# A nanobody on a fibronectin type-III domain

The surface this nanobody covers is a stretch of beta strands and adjoining loops, mixing charged, polar and hydrophobic side chains. It belongs to a fibronectin type-III domain-containing protein from Euteleosteomorpha. All structures and outcomes here are computed predictions, and nothing has been measured in an assay.

Target sequence: MDPPKEMTVSYATEDSVTISWLRPFAPFDYYKMSCQSARGPVDSVVIDNNVTNYTLSSLHSATEYEINLNAVRGSQESKSITTSVFTGLTSDPLLSFLTPYDPVLPQL

Starting nanobody: EVQLVESGGGQVETGGSLRLSCQASGSTSSIQEMAWFRQRPGKEREFVATISWYLGNITYGSSVKGRFTISRDNAKSTVYLQMNSLKPEDTAVYYCYADTRYGDSWGQGTQVTVSS

In silico complex, binder last:
């Protein structure tokens, strides 16, 4: 099954980020999103299969987070796609988009 | 390994309330998220509510938003689902779910029946 596509940061604040993506082609039941700062624990949420954006809240300010997203069908999971975002630099969402990023290939 | 045990199911009239509990045991430090799913008669299992374990991000399914509230007690490794304004279409087996570092865990489910 194919992963979600074209994940981008559409908006970021000191303590939240809004992530957007394109739906996979294959049928699936729900998304799983995880986030982690460099020294922090992994946190995750289930997301309904009928949306293509989500806002993570209660993030620590001035912190870089790695965001992973994949699709789940029964016991099967797609590969993850990954993006990075920085909180707390400014209320201007354009700074989050002006930092170019080459996504690291999905982990095995 | 994480084991999940649901409780609090039962029968209730339309407009009534129930509170479900799910207690996790075992390797509970590996928990990254806890959630509730449900399976209505003749339907596929569907998402109800989730809470991320460290940051506390909460999301609800559209059919339950405004009526159900998820909460947690990390000291007891327990998640709750407060179900208010119940409708006959909320009749389902409700499953507790945990996403952990070592994989997903599911409870056995608890029946909720909402009568007219």
């Amino acid at each position: 099954m194919d992963p979600p596509k074209e994940m981008t940061v559409s908006y970021a604040t000191e303590d939240s980020v809004t992530i957007s993506w394109l739906r996979p082609f294959a049928p699936f039941d729900y998304y799983k999103m995880s986030c982690q700062s460099a020294r922090g624990p992994v946190d995750s949420v289930v997301i309904d299969n009928n949306v293509t954006n989500y806002t993570l809240s209660s993030l620590h300010s001035a912190t870089e987070y790695e965001i992973n997203l994949n699709a789940v069908r029964g016991s099967q999971e797609s590969k993850s796609i990954t993006t990075s975002v920085f909180t707390g630099l400014t209320s201007d969402p354009l700074l989050s988009f002006l930092t170019p990023y080459d996504p690291v290939l999905p982990q095995l | 390994e994480v084991q999940l045990v649901e409780s609090g199911g039962g029968q209730v009239e339309t407009g009534g309330s129930l509170r479900l509990s799910c207690q996790a045991s075992g390797s509970t430090s590996s928990i990254q998220e806890m959630a509730w799913f449900r399976q209505r008669p003749g339907k596929e299992r569907e998402f109800v509510a989730t809470i991320s374990w460290y940051l506390g991000n909460i999301t609800y399914g559209s059919s339950v938003k405004g009526r159900f509230t998820i909460s947690r007690d990390n000291a007891k490794s327990t998640v709750y689902l407060q179900m208010n304004s119940l409708k006959p279409e909320d009749t389902a087996v409700y499953y507790c779910y945990a996403d952990t570092r070592y994989g997903d865990s599911w409870g056995q489910g608890t029946q909720v029946t909402v009568s007219s």

Numbering runs sequentially along each chain rather than following an antibody scheme. Each variant makes one replacement in the running best, initially the starting nanobody, and is compared with it.

## CDR3 near the target's K32

True or false: D104W, in CDR3, would favor binding to the target.

Prediction: False; it would disfavor binding. The binder's D104 forms a salt bridge with target K32, although it also lies near the like-charged target E77. Tryptophan removes that repulsion and rests against target V72 and E77, but gives up the salt bridge, which is probably worth more.

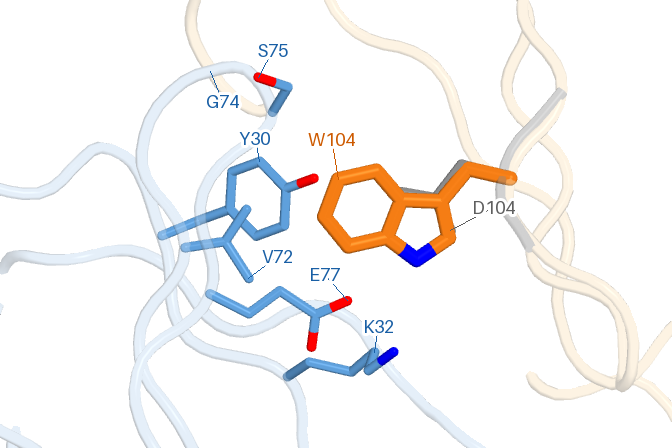
D104W near target K32, V72 and E77, with the old side chain gray, the new one orange and target residues blue. These views use one predicted model apiece and draw its polar contacts as dashes; the text follows the consensus of the predictions, so the two can differ.

## CDR2 around the target's D43

Suppose the budget covers only variants that improve binding. Does L55I, in CDR2, qualify?

Prediction: It doesn't; expected binding drops sharply. The binder's L55 lies against target D43 and hydrogen-bonds to it through its backbone. With isoleucine, the nanobody cannot be placed reliably. Branching at the beta carbon, right beside the backbone, may distort the loop that holds D43.

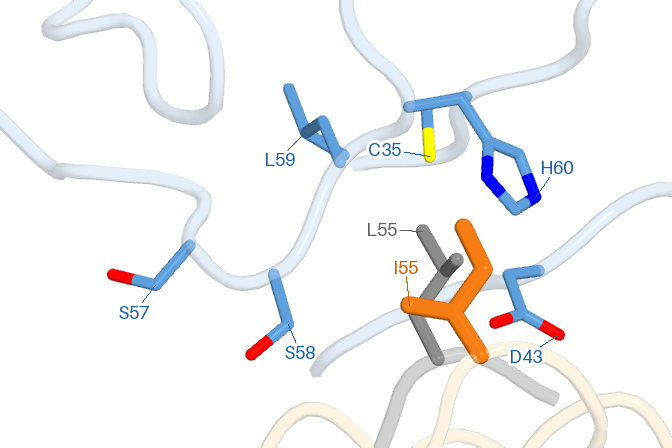
L55I with target C35, D43 and L59.

Can the G56T variant, in CDR2, out-bind the running best?

Prediction: No, it falls far short. The binder's G56 only grazes target D43, yet threonine leaves the complex without a dependable arrangement. Glycine allows backbone angles that other residues find costly, so its value may lie in shaping the loop.

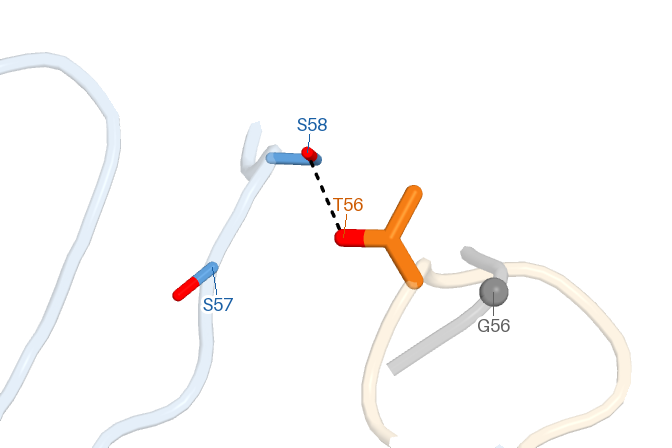
G56T beside target S57 and S58.

How does S52I, in CDR2, affect affinity for the target?

Prediction: Computed affinity decreases greatly. The binder's S52 hydrogen-bonds to target D43. Isoleucine has no hydroxyl to offer and would put hydrophobic bulk beside a carboxylate, which may be why no convincing complex emerges.

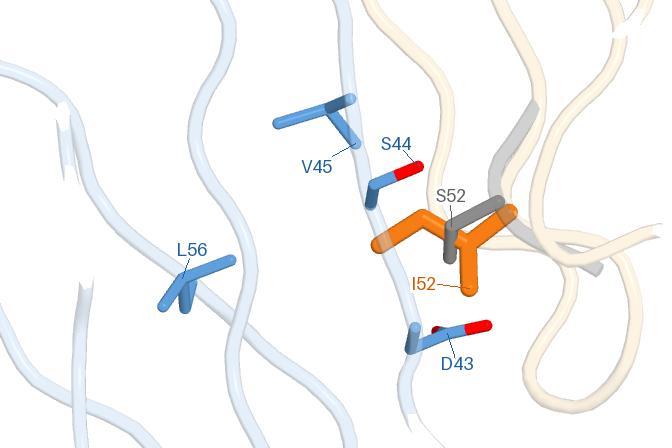
S52I laid onto the earlier design's pose, with target D43, S44 and V45.

## Along the target strand from D43 to V46

What does T50S, in CDR2, do to the binder's affinity?

Prediction: It raises modelled affinity greatly. The binder's T50 simply rests against target V46, whereas serine keeps that contact and hydrogen-bonds to the V46 backbone. Binder T59 also bonds to that backbone, letting go of its hydrogen bond to target Y54, and binder E33 loses its bond to target S44. Removing a methyl group seems to let the binder settle against the strand. T50S is carried forward.

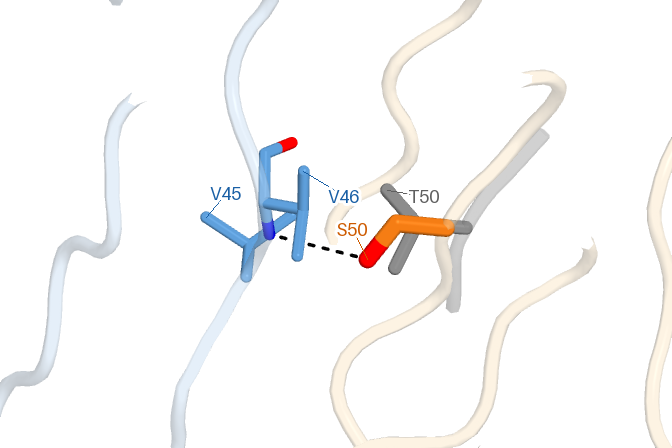
T50S beside target V45 and V46.

True or false: Q32H, in CDR1, would favor binding.

Prediction: False; binding would be essentially unaffected. Like glutamine, histidine leans on target V42 and pairs its backbone with that of target S44. Binder E33 regains its hydrogen bond to S44, with no evident benefit. Backbone pairing needs no particular side chain, which may explain the tie. Q32 stays.

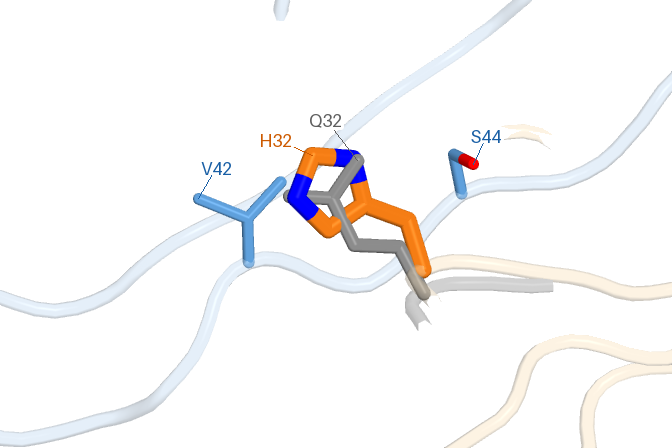
Q32H with target V42 and S44.

## CDR2 from its tip to its flank

On a budget reserved for improvements in binding, does L55H, in CDR2, qualify?

Prediction: It doesn't; expected binding goes down. Histidine keeps leucine's backbone bond and contact with target D43, while also reaching target L59 and hydrogen-bonding to the backbone of target S58. These additions may not repay the cost of shielding a polar ring from water.

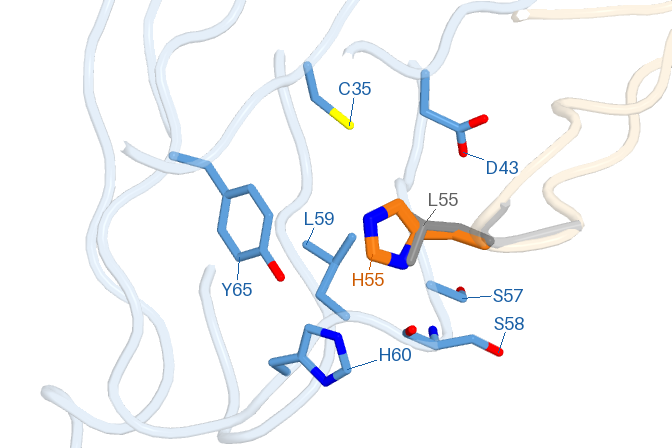
L55H among target D43, S58 and L59.

Can the Y54L variant, in CDR2, out-bind the running best?

Prediction: No, it falls well short. Both tyrosine and leucine touch target P41 and D43 and make a backbone hydrogen bond to D43, so the contacts do not explain the loss. A flat ring may fit against the proline better than a branched side chain.

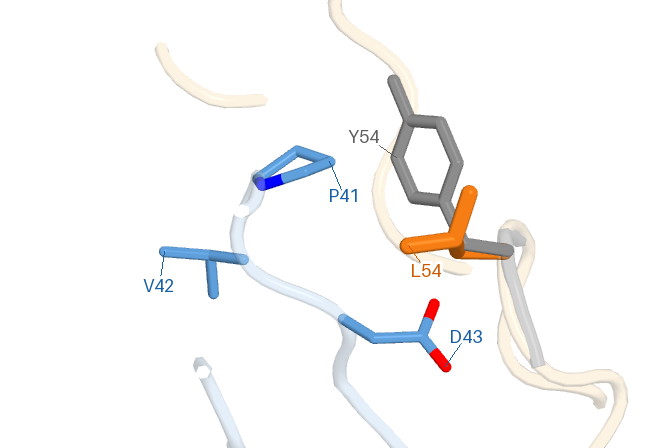
Y54L with target P41, V42 and D43.

What effect does T59E, in CDR2, have on affinity?

Prediction: Computed affinity decreases steeply. The binder's T59 nestles against target V45 and Y54 and hydrogen-bonds to the backbone of target V46. With glutamate, the binder's position becomes uncertain. A longer, charged side chain probably suits this partly hydrophobic spot poorly, especially with target D48 nearby.

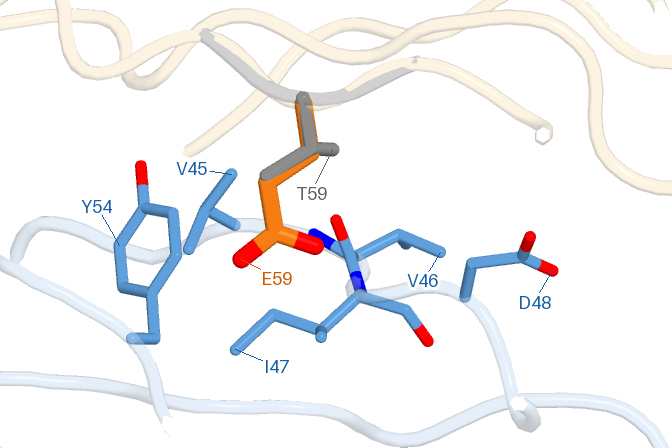
T59E laid onto the earlier design's pose, with target V45, V46, D48 and Y54.

What does Y54H, in CDR2, do to the binder's affinity?

Prediction: It raises modelled affinity. Histidine preserves tyrosine's contacts with target P41 and D43, including the backbone bond, and binder S52 now lies snugly against D43. Given the result with leucine, a plausible reading is that this position prefers a flat ring, and a smaller polar one fits better beside the carboxylate. Y54H joins T50S in the running best.

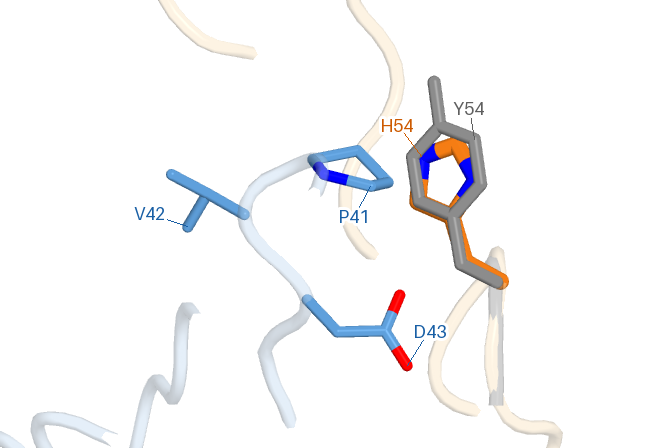
Y54H with target P41, V42 and D43.

## CDR1 and CDR2 around the target's V42 and D43

True or false: Q32N, in CDR1, would favor binding.

Prediction: False; binding would stay about the same. The shorter amide still touches target V42, the backbone still pairs with target S44, and binder E33 again recovers its bond to S44. Side-chain length appears to matter little here, and Q32 is retained.

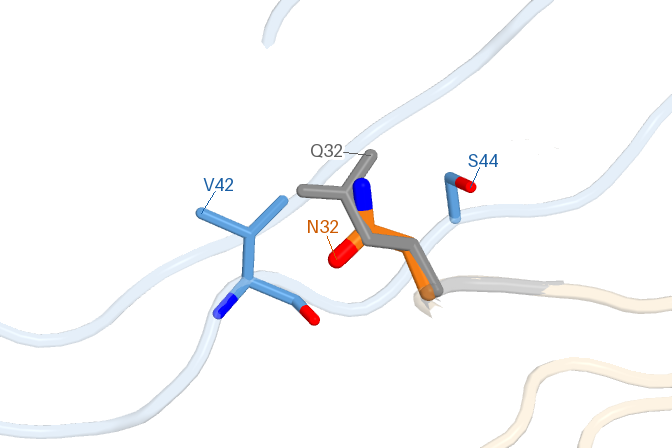
Q32N with target V42 and S44.

If only variants that improve binding are funded, does L55R, in CDR2, qualify?

Prediction: It doesn't; expected binding falls. Arginine keeps leucine's contacts with target D43 and adds a salt bridge to it. Binder Q32 and H54 also gain contacts with D43, and binder E33 bonds to target S44. The contacts alone would suggest a gain, but as with histidine, taking a polar group out of water here may cost more than it returns.

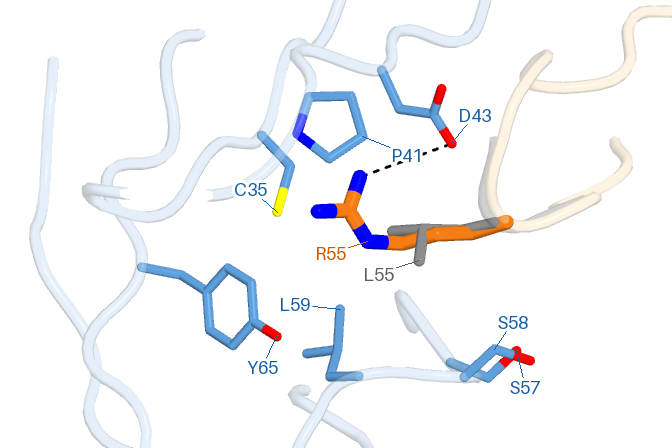
L55R among target C35, D43, L59 and Y65.

Can the G56Y variant, in CDR2, out-bind the running best?

Prediction: No, it falls short. In place of glycine's glancing contact with target D43, tyrosine makes a backbone hydrogen bond to target S58. However, binder F47 loses touch with target D48, and binder I58 loses its backbone bond to target Y54. Together with the threonine result, this suggests that a side chain here disturbs how CDR2 sits.

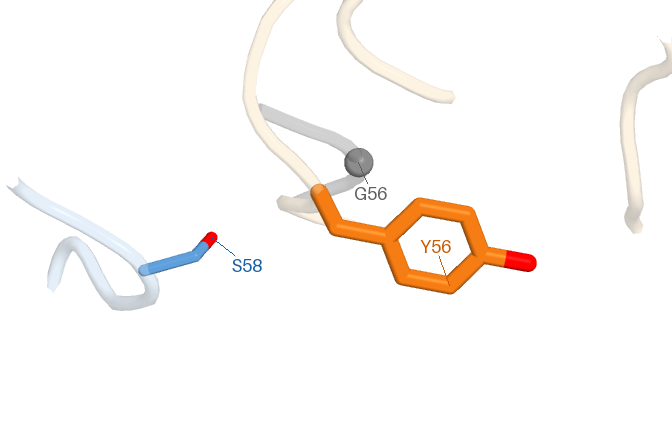
G56Y beside target S58.

How does Q32L, in CDR1, affect affinity?

Prediction: Computed affinity decreases. Leucine keeps the contact with target V42 and the backbone pairing with target S44, and binder E33 bonds to S44, just as with histidine and asparagine. The contacts therefore leave the drop unexplained. The position may prefer a side chain with a polar group.

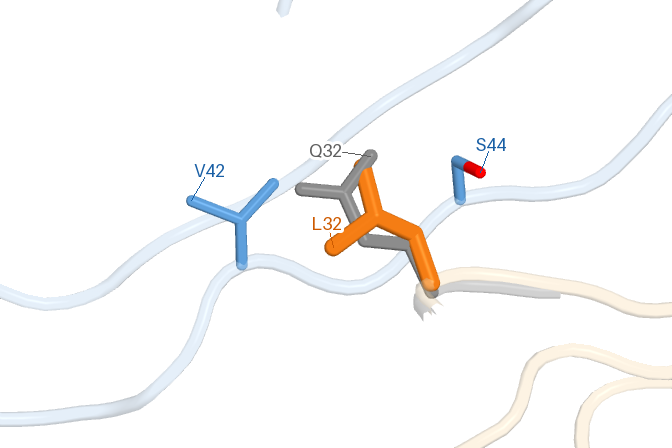
Q32L with target V42 and S44.

What does L55F, in CDR2, do to the binder's affinity?

Prediction: Nothing meaningful; modelled affinity holds steady. Phenylalanine retains leucine's hold on target D43 and extends to target C35, L59, H60 and Y65. Like leucine, it is nonpolar and unbranched at the beta carbon, which may be why it is tolerated. The wider contact brings no advantage, so L55 stays.

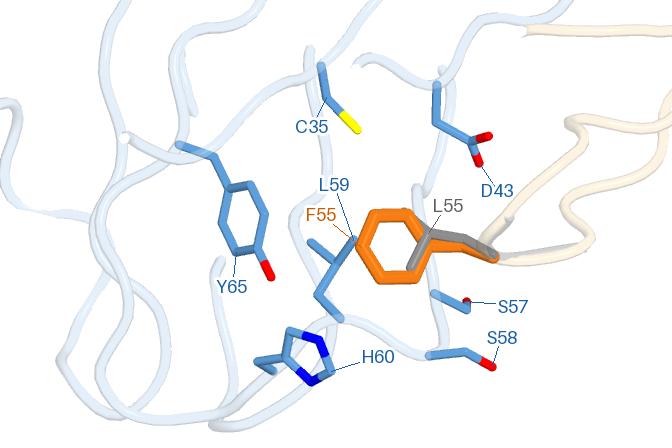
L55F among target C35, D43, L59, H60 and Y65.

## CDR1 and CDR2 along the target's D43 to V46

True or false: E33Q, in CDR1, would favor binding.

Prediction: True. The binder's E33 lies across target S44, V45 and V46 and hydrogen-bonds to the V46 backbone. Glutamine keeps that bond, lies against S44 and V45, and adds a hydrogen bond to S44. Other variants restore the S44 bond without benefit, so the gain more likely comes from no longer holding a charge against this uncharged stretch. E33Q is carried forward.

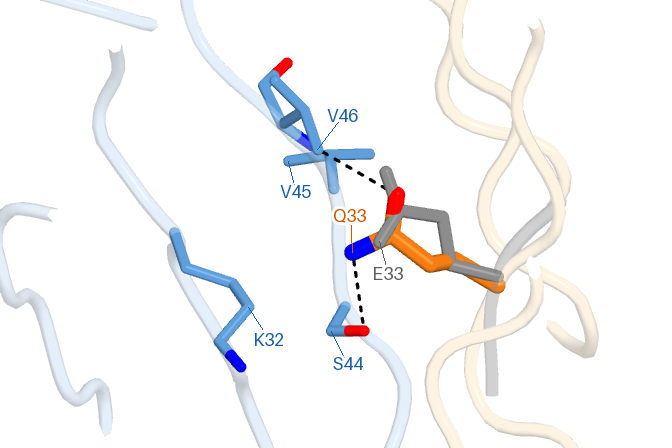
E33Q with target K32, S44, V45 and V46.

With a budget only for improved binding, does W53Q, in CDR2, qualify?

Prediction: It doesn't; expected binding is flat. The binder's W53 engages target D43 through a backbone hydrogen bond, which glutamine preserves. Binder I58 loses its backbone bond to target Y54 without apparent cost. The indole seems to contribute little, though W53 remains in the running best.

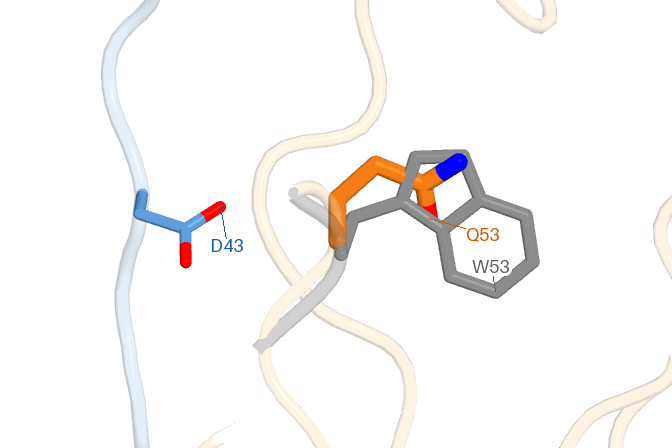
W53Q beside target D43.

Can the S50G variant, in CDR2, out-bind the running best?

Prediction: No, it falls short. Serine touches target V46 and hydrogen-bonds to its backbone, while glycine makes no lasting contact with the target. Binder Q33 now touches V46 but apparently cannot compensate. Smallness alone seems insufficient: serine supplies a hydroxyl without threonine's extra bulk.

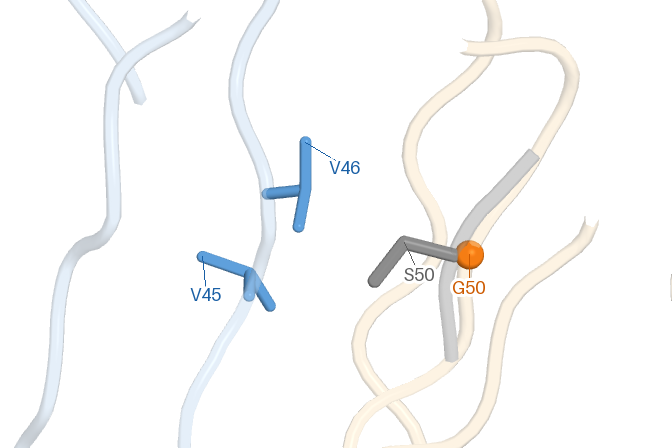
S50G beside target V45 and V46.

What effect does Q32Y, in CDR1, have on affinity?

Prediction: There is no discernible effect on computed affinity. Tyrosine keeps the contact with target V42 and the backbone pairing with target S44, and also reaches target D43. Binder H54 gains hydrogen bonds to D43 and the V42 backbone. The tie fits a position that accepts varied side chains bearing a polar group, and Q32 stays.

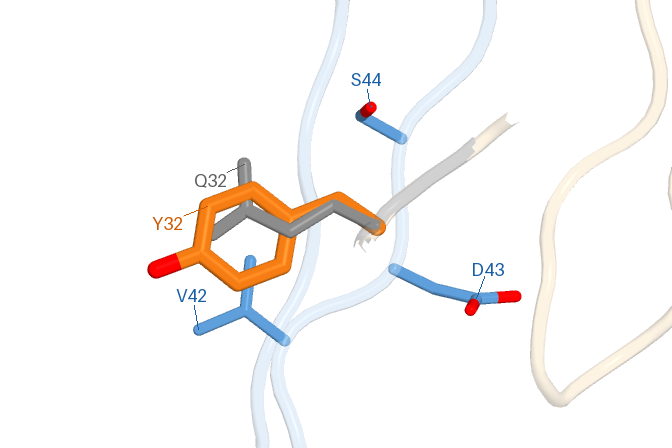
Q32Y with target V42, D43 and S44.

## What this target wants from a binder

The best design overall combines T50S, Y54H and E33Q. It is predicted to bind far better than the starting nanobody, with a confidently modelled interface.

Final nanobody: EVQLVESGGGQVETGGSLRLSCQASGSTSSIQQMAWFRQRPGKEREFVASISWHLGNITYGSSVKGRFTISRDNAKSTVYLQMNSLKPEDTAVYYCYADTRYGDSWGQGTQVTVSS

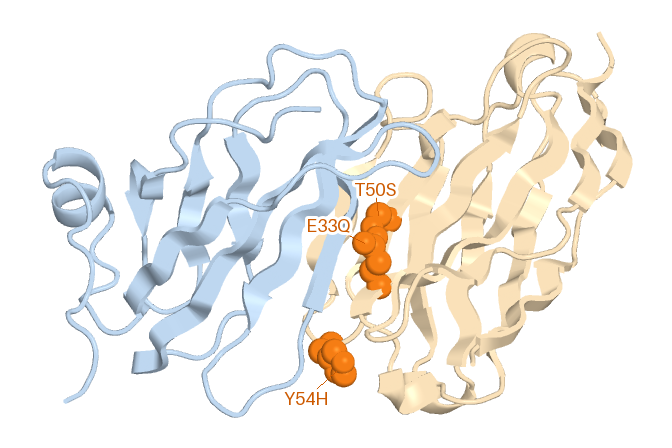
The whole final complex, with the target pale blue, the binder pale orange and side chains that differ from the start as orange spheres.

The predictions favor neutral hydrogen-bonding side chains along the target strand from S44 to V46: glutamine at binder position 33, serine at 50 and threonine at 59. Binder F37 and F47, never varied here, also cover target V46. In CDR3, binder D99 and D104 pair with target K32, and the predictions favor keeping the aspartate at 104 over tryptophan.

Around target D43, they favor a CDR2 that offers its backbone for hydrogen bonding, with serine at binder position 52, histidine at 54, leucine or phenylalanine at 55 and glycine at 56. Binder positions 32 and 53 bond through their backbones and allow more freedom, although leucine at 32 is disfavored.

The predictions argue against acidic side chains at binder positions 33 and 59, glycine at 50, isoleucine at 52, leucine at 54, polar or beta-branched residues at 55 and added bulk at 56. Extra contacts, even a new salt bridge, do not by themselves improve predicted binding.